Engineer: The target is a PepSY domain-containing protein from Nitrososphaerota: MRVARITEYYDDKMMEDKIDSSKAQELARRFLGQYHSVIDTKAVLENGVWVVTAYLGFSNTQTKIVKIDGNSGRILGYS

The starting minibinder is: MSESSSSNAAFIAEIYQKFKETLDIDEEDFMDVVREVLGGDDGDADISKEEFMKNIDEIIEKLVEVANKKS

Backbone model:
Amino acid sequence: MRVARITEYYDDKMMEDKIDSSKAQELARRFLGQYHSVIDTKAVLENGVWVVTAYLGFSNTQTKIVKIDGNSGRILGYS
Amino acid sequence: MSESSSSNAAFIAEIYQKFKETLDIDEEDFMDVVREVLGGDDGDADISKEEFMKNIDEIIEKLVEVANKKS
């Protein structure tokens, strides 16, 4: 099986892809899920920044917002 | 023979490693934020796991601010 060469070449191309909605929600869940039970997320792209609303708890009564850079996936804000 | 191995420093260092996965922040800045939120500026506050988790959202908010200042 010759998987290793393809993997190295693929990594170079992934640096040009911007973060999509699914990835932004995954990053927000990974960031918050260590300390909160994340029930659901919704993401809106604003000016190159993913605004991810995380719904915490069963009654959807608490929310947190995680802002994620659309190019790098860097956490830009939390509130 | 029970050692005092349940140090808060080891707990906090472990938590720092998790923040390092998602934030670009060094341990010095991480500890500065934690001390600012929990212990004030006297520089030698006892940091309990309980107090850390009670204030986790404020700590996260400040960590993100610090990480984004690139320092």
């Amino acid at each position: 099986m010759r998987v290793a060469r393809i993997t190295e070449y693929y990594d170079d191309k992934m640096m040009e892809d911007k973060i999509d909605s699914s990835k932004a929600q995954e990053l927000a869940r990974r960031f918050l899920g260590q300390y909160h039970s994340v029930i659901d997320t919704k993401a809106v792209l604003e000016n190159g920044v993913w605004v991810v609303t995380a719904y915490l708890g069963f009654s959807n009564t608490q929310t947190k917002i995680v802002k994620i850079d659309g190019n790098s996936g860097r956490i830009l804000g939390y509130s | 023979m029970s050692e005092s191995s349940s140090s808060n420093a080891a707990f906090i260092a472990e938590i720092y490693q998790k923040f390092k996965e998602t934030l670009d922040i060094d341990e010095e800045d991480f500890m500065d934020v934690v001390r600012e939120v929990l212990g004030g500026d006297d520089g030698d506050a006892d940091i309990s796991k309980e107090e850390f988790m009670k204030n986790i959202d404020e700590i996260i908010e400040k960590l993100v601010e610090v990480a984004n200042k690139k320092s």

Analyst: Every structure and outcome here reflects a computed view of the interface, not a laboratory measurement.

Engineer: The first mutant is Y16L/D24G/K69A. The binder's loop residue Asp24 grazes target Arg74, while the other two make no steady contact. Is it worth keeping?

Analyst: Yes, predicted binding improves, making it the best design so far. None of the new residues holds a target contact, so the contacts don't explain the gain.

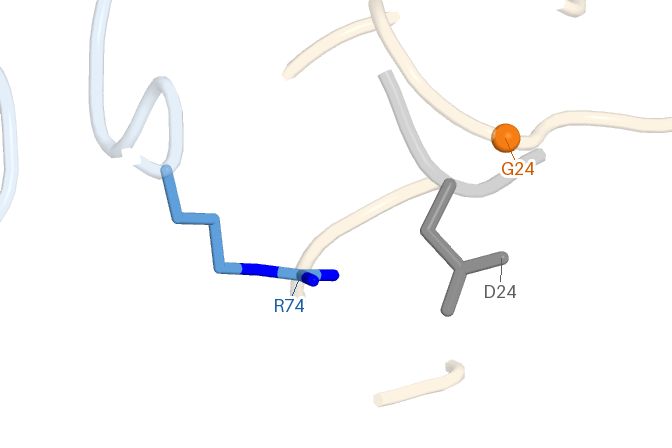
D24G near target Arg74, with the old side chain gray, the new one orange and the target's residues blue. Here and below, any dashes link polar atoms that lie close in one sampled model; some don't hold up in repeat predictions, and the text doesn't count them.

Engineer: Binder Ile15 rests on target Tyr35, and Ile60 on Phe31, Tyr35 and Tyr78. Asp57 hydrogen-bonds to target His36 and Tyr78 and forms a salt bridge with Lys64. Is I15F/D57E/I60R a gain or a loss?

Analyst: A large predicted loss, with no reliable placement of the binder. Burying arginine's charge among aromatic rings may be costly, but any of the three could contribute.

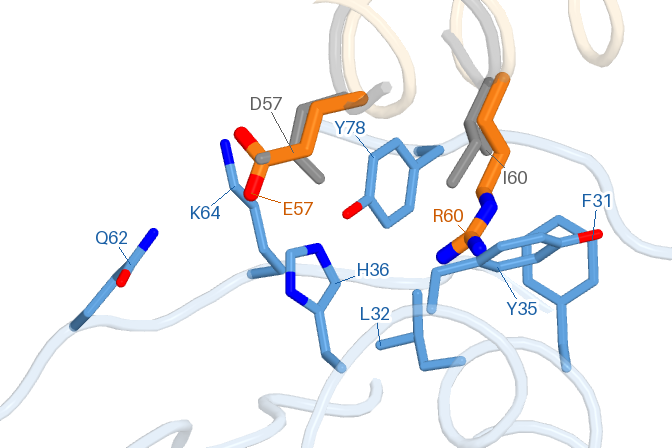
D57E/I60R laid onto the earlier design's pose, near target Phe31, Tyr35, His36, Lys64 and Tyr78.

Engineer: I only have budget for mutants that improve binding. Does I15Q, changing that helix 1 contact with target Tyr35, qualify?

Analyst: It qualifies; predicted binding goes up, and it carries forward. Gln15 still lies against Tyr35 and adds a hydrogen bond, so its amide probably suits the tyrosine's polar hydroxyl.

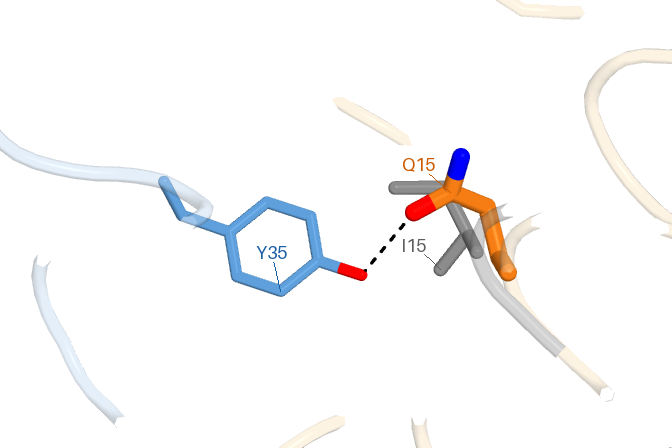
I15Q beside target Tyr35.

Engineer: Binder Val64, in helix 3, sits against target Ile75, Leu76 and Gly77. Would V64Y be worth adopting?

Analyst: No, modelled binding declines sharply, and no dependable pose emerges. The helix probably lies too close to this target strand to admit a bulky ring.

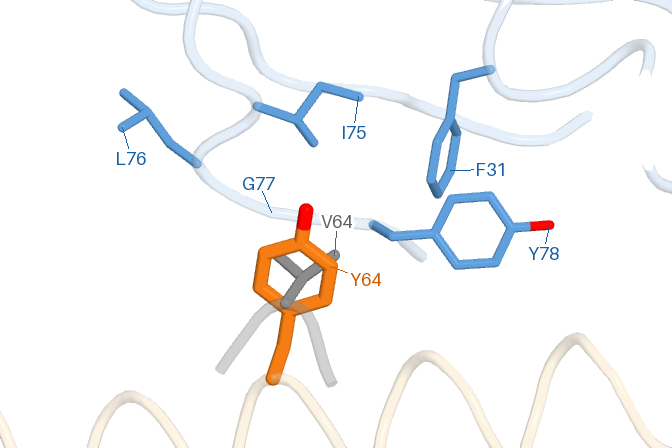
V64Y with target Phe31, Ile75, Leu76, Gly77 and Tyr78.

Engineer: Ile56, on the same binder helix, touches target Tyr35. Would I56F help or hurt?

Analyst: It is predicted to hurt badly. Phe56 still meets Tyr35, but binder Asp57 loses its packing against target Tyr78, and binder Val64 against Ile75 and Leu76. The larger ring may lever helix 3 away.

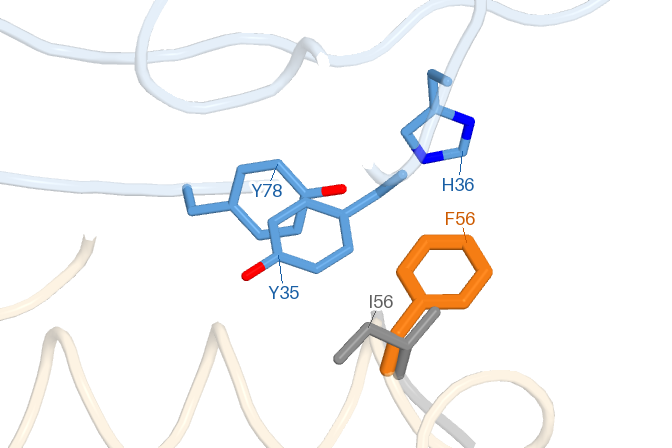
I56F with target Tyr35, His36 and Tyr78.

Engineer: Binder Leu23, in helix 1, leans on target Phe31 and Ile75. Does L23V earn a place?

Analyst: It does; predicted binding rises, giving a new best design so far. Val23 only brushes target Arg74 and Ile75, but binder Lys18 gains a hydrogen bond to target Gln34, and binder Thr22 a backbone-to-backbone one with Ile75. The shorter side chain may let helix 1 settle closer, outweighing the packing that binder Val64 loses with Ile75 and Asn68 with Leu76.

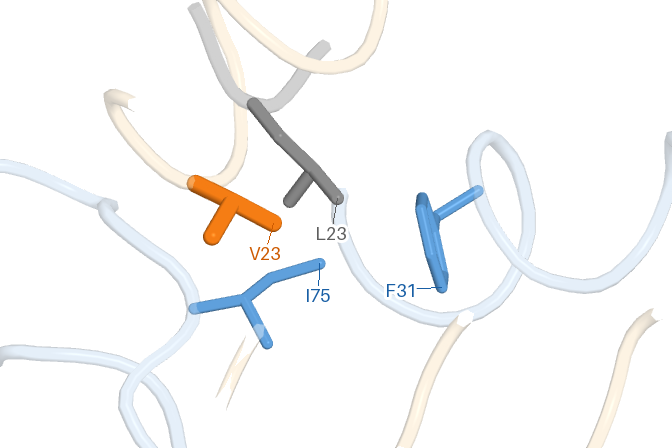
L23V with target Phe31 and Ile75.

Engineer: Glu27, in binder helix 2, has no lasting target contact. Is E27A worth keeping?

Analyst: Not especially; computed binding barely changes, so Glu27 stays. Alanine makes no contact either, which probably explains the indifference.

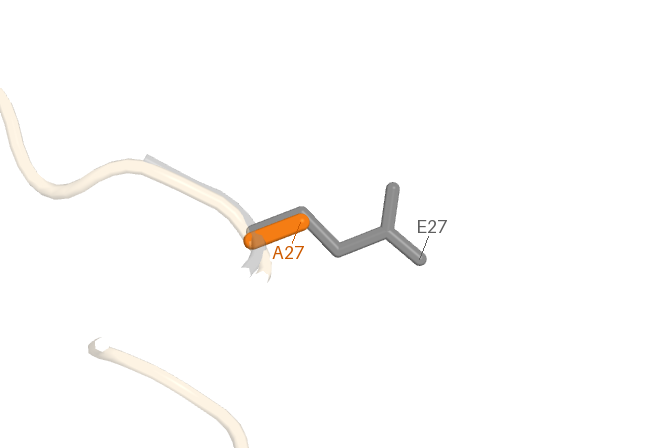
E27A, with no target residue close enough to draw.

Engineer: Binder Gly24 now skims target Arg74. Is restoring aspartate with G24D a gain or a loss?

Analyst: A large predicted loss. Aspartate also just skims Arg74, despite their opposite charges, so contacts don't account for it. Glycine may allow a loop shape that aspartate strains, which suggests D24G mattered in the first mutant.

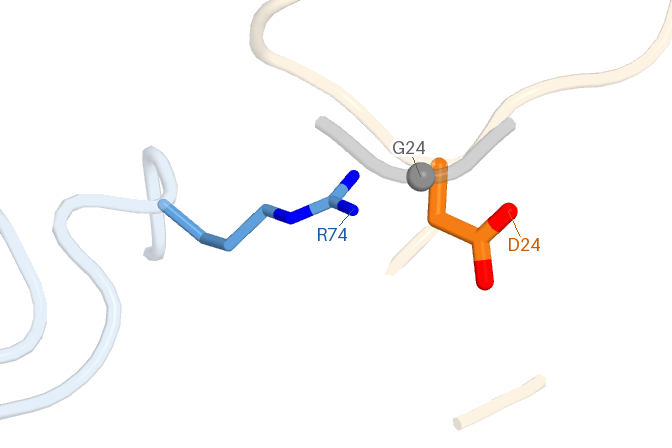
G24D near target Arg74.

Engineer: Ser5, early in binder helix 1, holds no target contact. Does S5P merit the budget?

Analyst: It doesn't; predicted binding is flat. Proline doesn't engage the target either, and is probably tolerated because it sits near the helix's start.

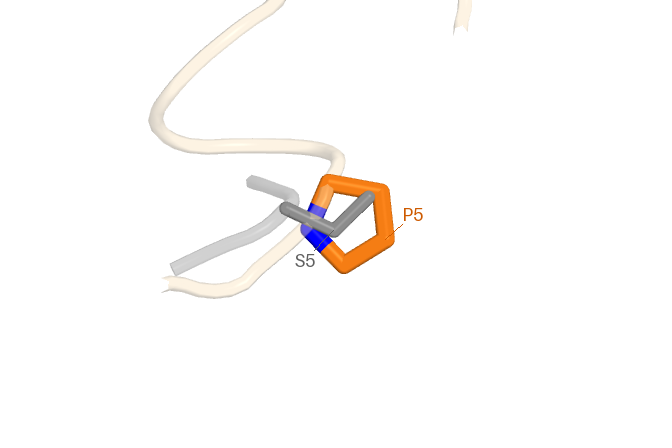
S5P, with no target residue near enough to show.

Engineer: Binder Ile60, in helix 3, nestles among target Phe31, Tyr35 and Tyr78. Would I60L be worth adopting?

Analyst: No, expected binding falls steeply, although leucine touches the same rings. Binder Lys18 trades its hydrogen bond with target Gln34 for bonds to the backbone of Arg30 and Phe31, while binder Gln15 picks up Gln34. Leucine's different branching may shift how the whole binder sits.

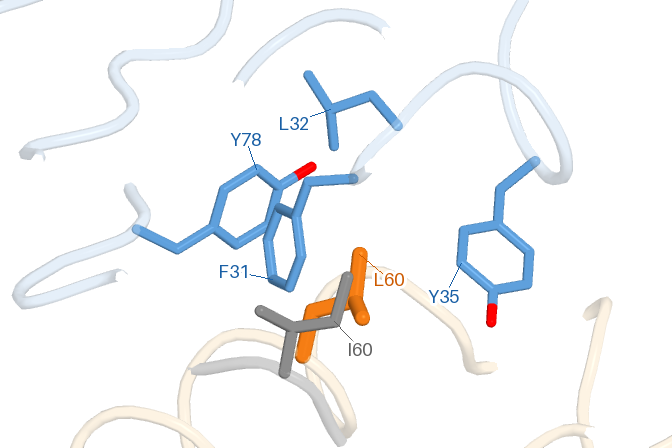
I60L with target Phe31, Leu32, Tyr35 and Tyr78.

Engineer: Binder Met53, Ile56 and Ile60 all meet target Tyr35. Which way does M53R/I56V/I60V move binding?

Analyst: Down, in the prediction. Val56 keeps Tyr35, but Arg53 has no steady contact, Val60 retains only target Phe31 and Tyr78, and binder Phe19 loses Tyr35 too. Together, the replacements probably strip away some of that ring's nonpolar cover.

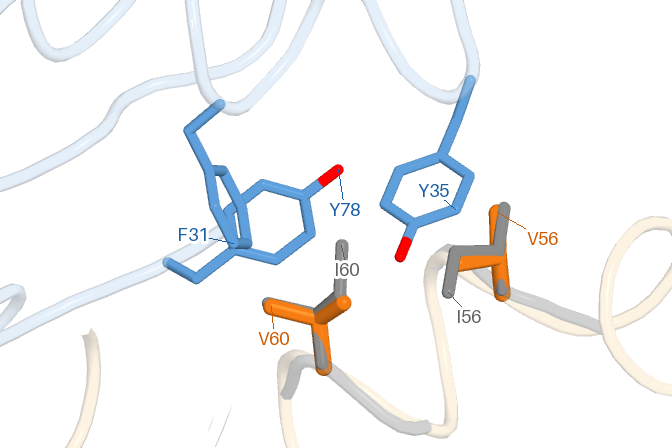
I56V/I60V with target Phe31, Tyr35 and Tyr78.

Engineer: Binder Ile56 contacts target Tyr35, Asp57 bonds with His36, Lys64 and Tyr78, and Glu61 grazes Tyr78. Does I56V/D57P/E61A qualify?

Analyst: It doesn't; modelled binding drops heavily, with no trustworthy pose. Proline cannot supply aspartate's polar bonds and may distort helix 3, though its effect isn't isolated.

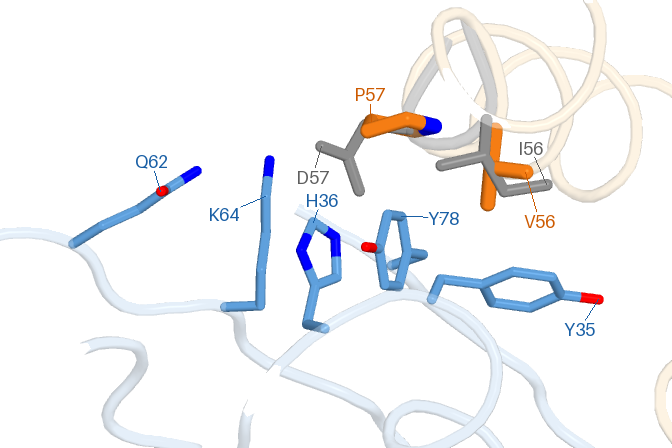
I56V/D57P laid onto the earlier design's pose, near target Tyr35, His36, Lys64 and Tyr78.

Engineer: Lys18, in binder helix 1, lies against target Gln34 and hydrogen-bonds to it. Is K18Q worth keeping?

Analyst: Not especially; predicted binding is about the same, so Lys18 stays. Gln18 hydrogen-bonds to target Gln34 and Tyr35 and touches Phe31, while binder Phe19 loses Tyr35. Those changes may cancel out.

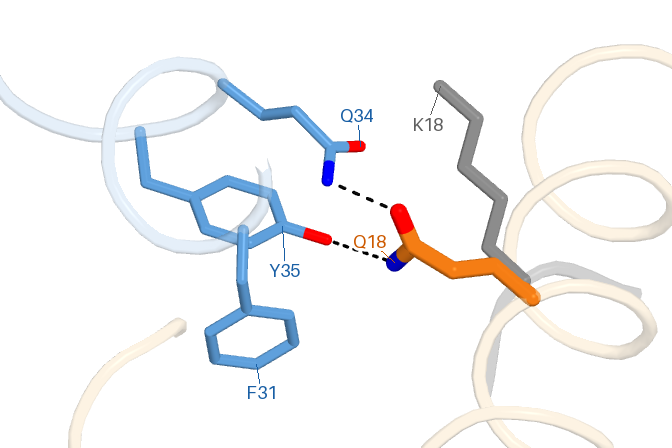
K18Q with target Phe31, Gln34 and Tyr35.

Engineer: Binder Met53 and Ile56 rest on target Tyr35, and binder Val64 on Leu76 and Gly77. Is M53L/I56A/V64N a gain or a loss?

Analyst: A large computed loss, leaving the binder's placement uncertain. Smaller or more polar side chains probably weaken both nonpolar patches on helix 3, but their shares can't be separated.

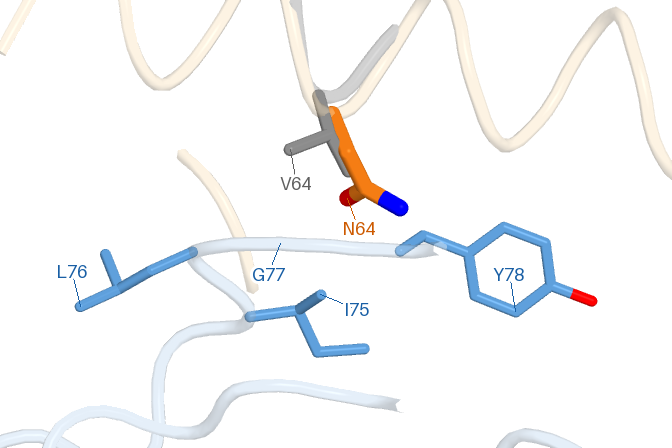
V64N laid onto the earlier design's pose, beside target Ile75, Leu76, Gly77 and Tyr78.

Engineer: Binder Glu21, in helix 1, brushes target Arg74. Asp57 engages target His36, Lys64 and Tyr78, and binder Val64 meets Leu76 and Gly77. Does E21W/D57I/V64R make the budget?

Analyst: It doesn't; predicted binding is far weaker, with no reliable pose to inspect. Losing aspartate's bonds and crowding arginine against the target strand are both plausible causes.

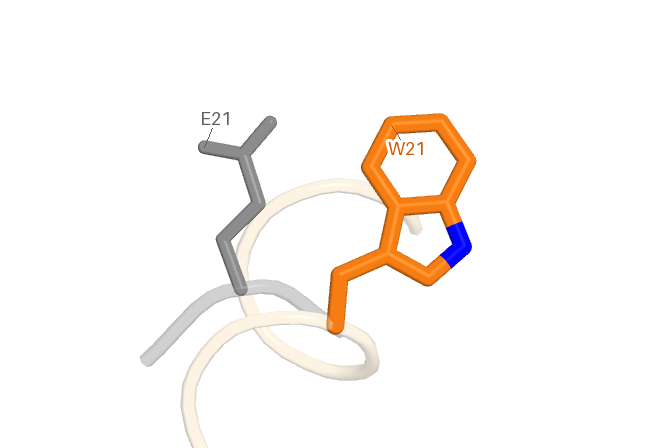
E21W laid onto the earlier design's pose, with no target residue close enough to draw.

Engineer: In binder helix 1, Phe19 touches target Phe31 and Tyr35, while Thr22 touches Phe31 and bonds to Ile75's backbone. Would F19W/T22L/D57R, which also changes that aspartate, be worth adopting?

Analyst: No, expected binding declines greatly, and no convincing pose appears. Arginine might repel target Lys64, and the bulkier helix 1 residues might crowd Phe31, but neither effect is isolated.

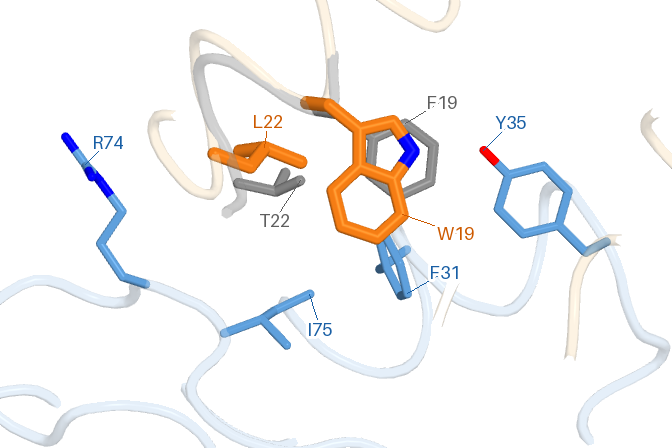
F19W/T22L laid onto the earlier design's pose, near target Phe31, Tyr35, Arg74 and Ile75.

Engineer: Which design is best overall?

Analyst: The one carrying I15Q/Y16L/L23V/D24G/K69A, which has a confidently modelled interface and is predicted to bind far better than the start: MSESSSSNAAFIAEQLQKFKETVGIDEEDFMDVVREVLGGDDGDADISKEEFMKNIDEIIEKLVEVANAKS

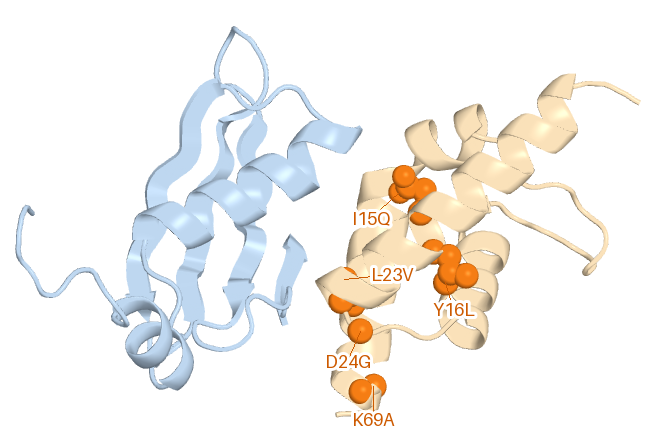
The whole final complex, with the target pale blue, the binder pale orange and side chains that differ from the start as orange spheres.

Engineer: What does this target want from a binder?

Analyst: The predictions favor closely fitted nonpolar cover for target Phe31, Tyr35 and Tyr78, supplied by binder Phe19, Met53, Ile56 and Ile60, with compact Val64 against target Leu76 and Gly77.

Polar contacts surround that core. Binder Gln15 offers an amide to target Tyr35, lysine or glutamine at binder position 18 reaches Gln34, and Asp57 engages target His36, Lys64 and Tyr78. Every mutant replacing that aspartate fares much worse, though always with other replacements present. Binder Thr22 and Asn68 hydrogen-bond to the backbone of target Ile75 and Leu76.

At the binder's edge, the predictions favor valine over leucine at 23 and glycine over aspartate at 24. They argue against aromatic bulk at 56 or 64, thinning the cover over target Tyr35, and even swapping isoleucine for leucine at 60.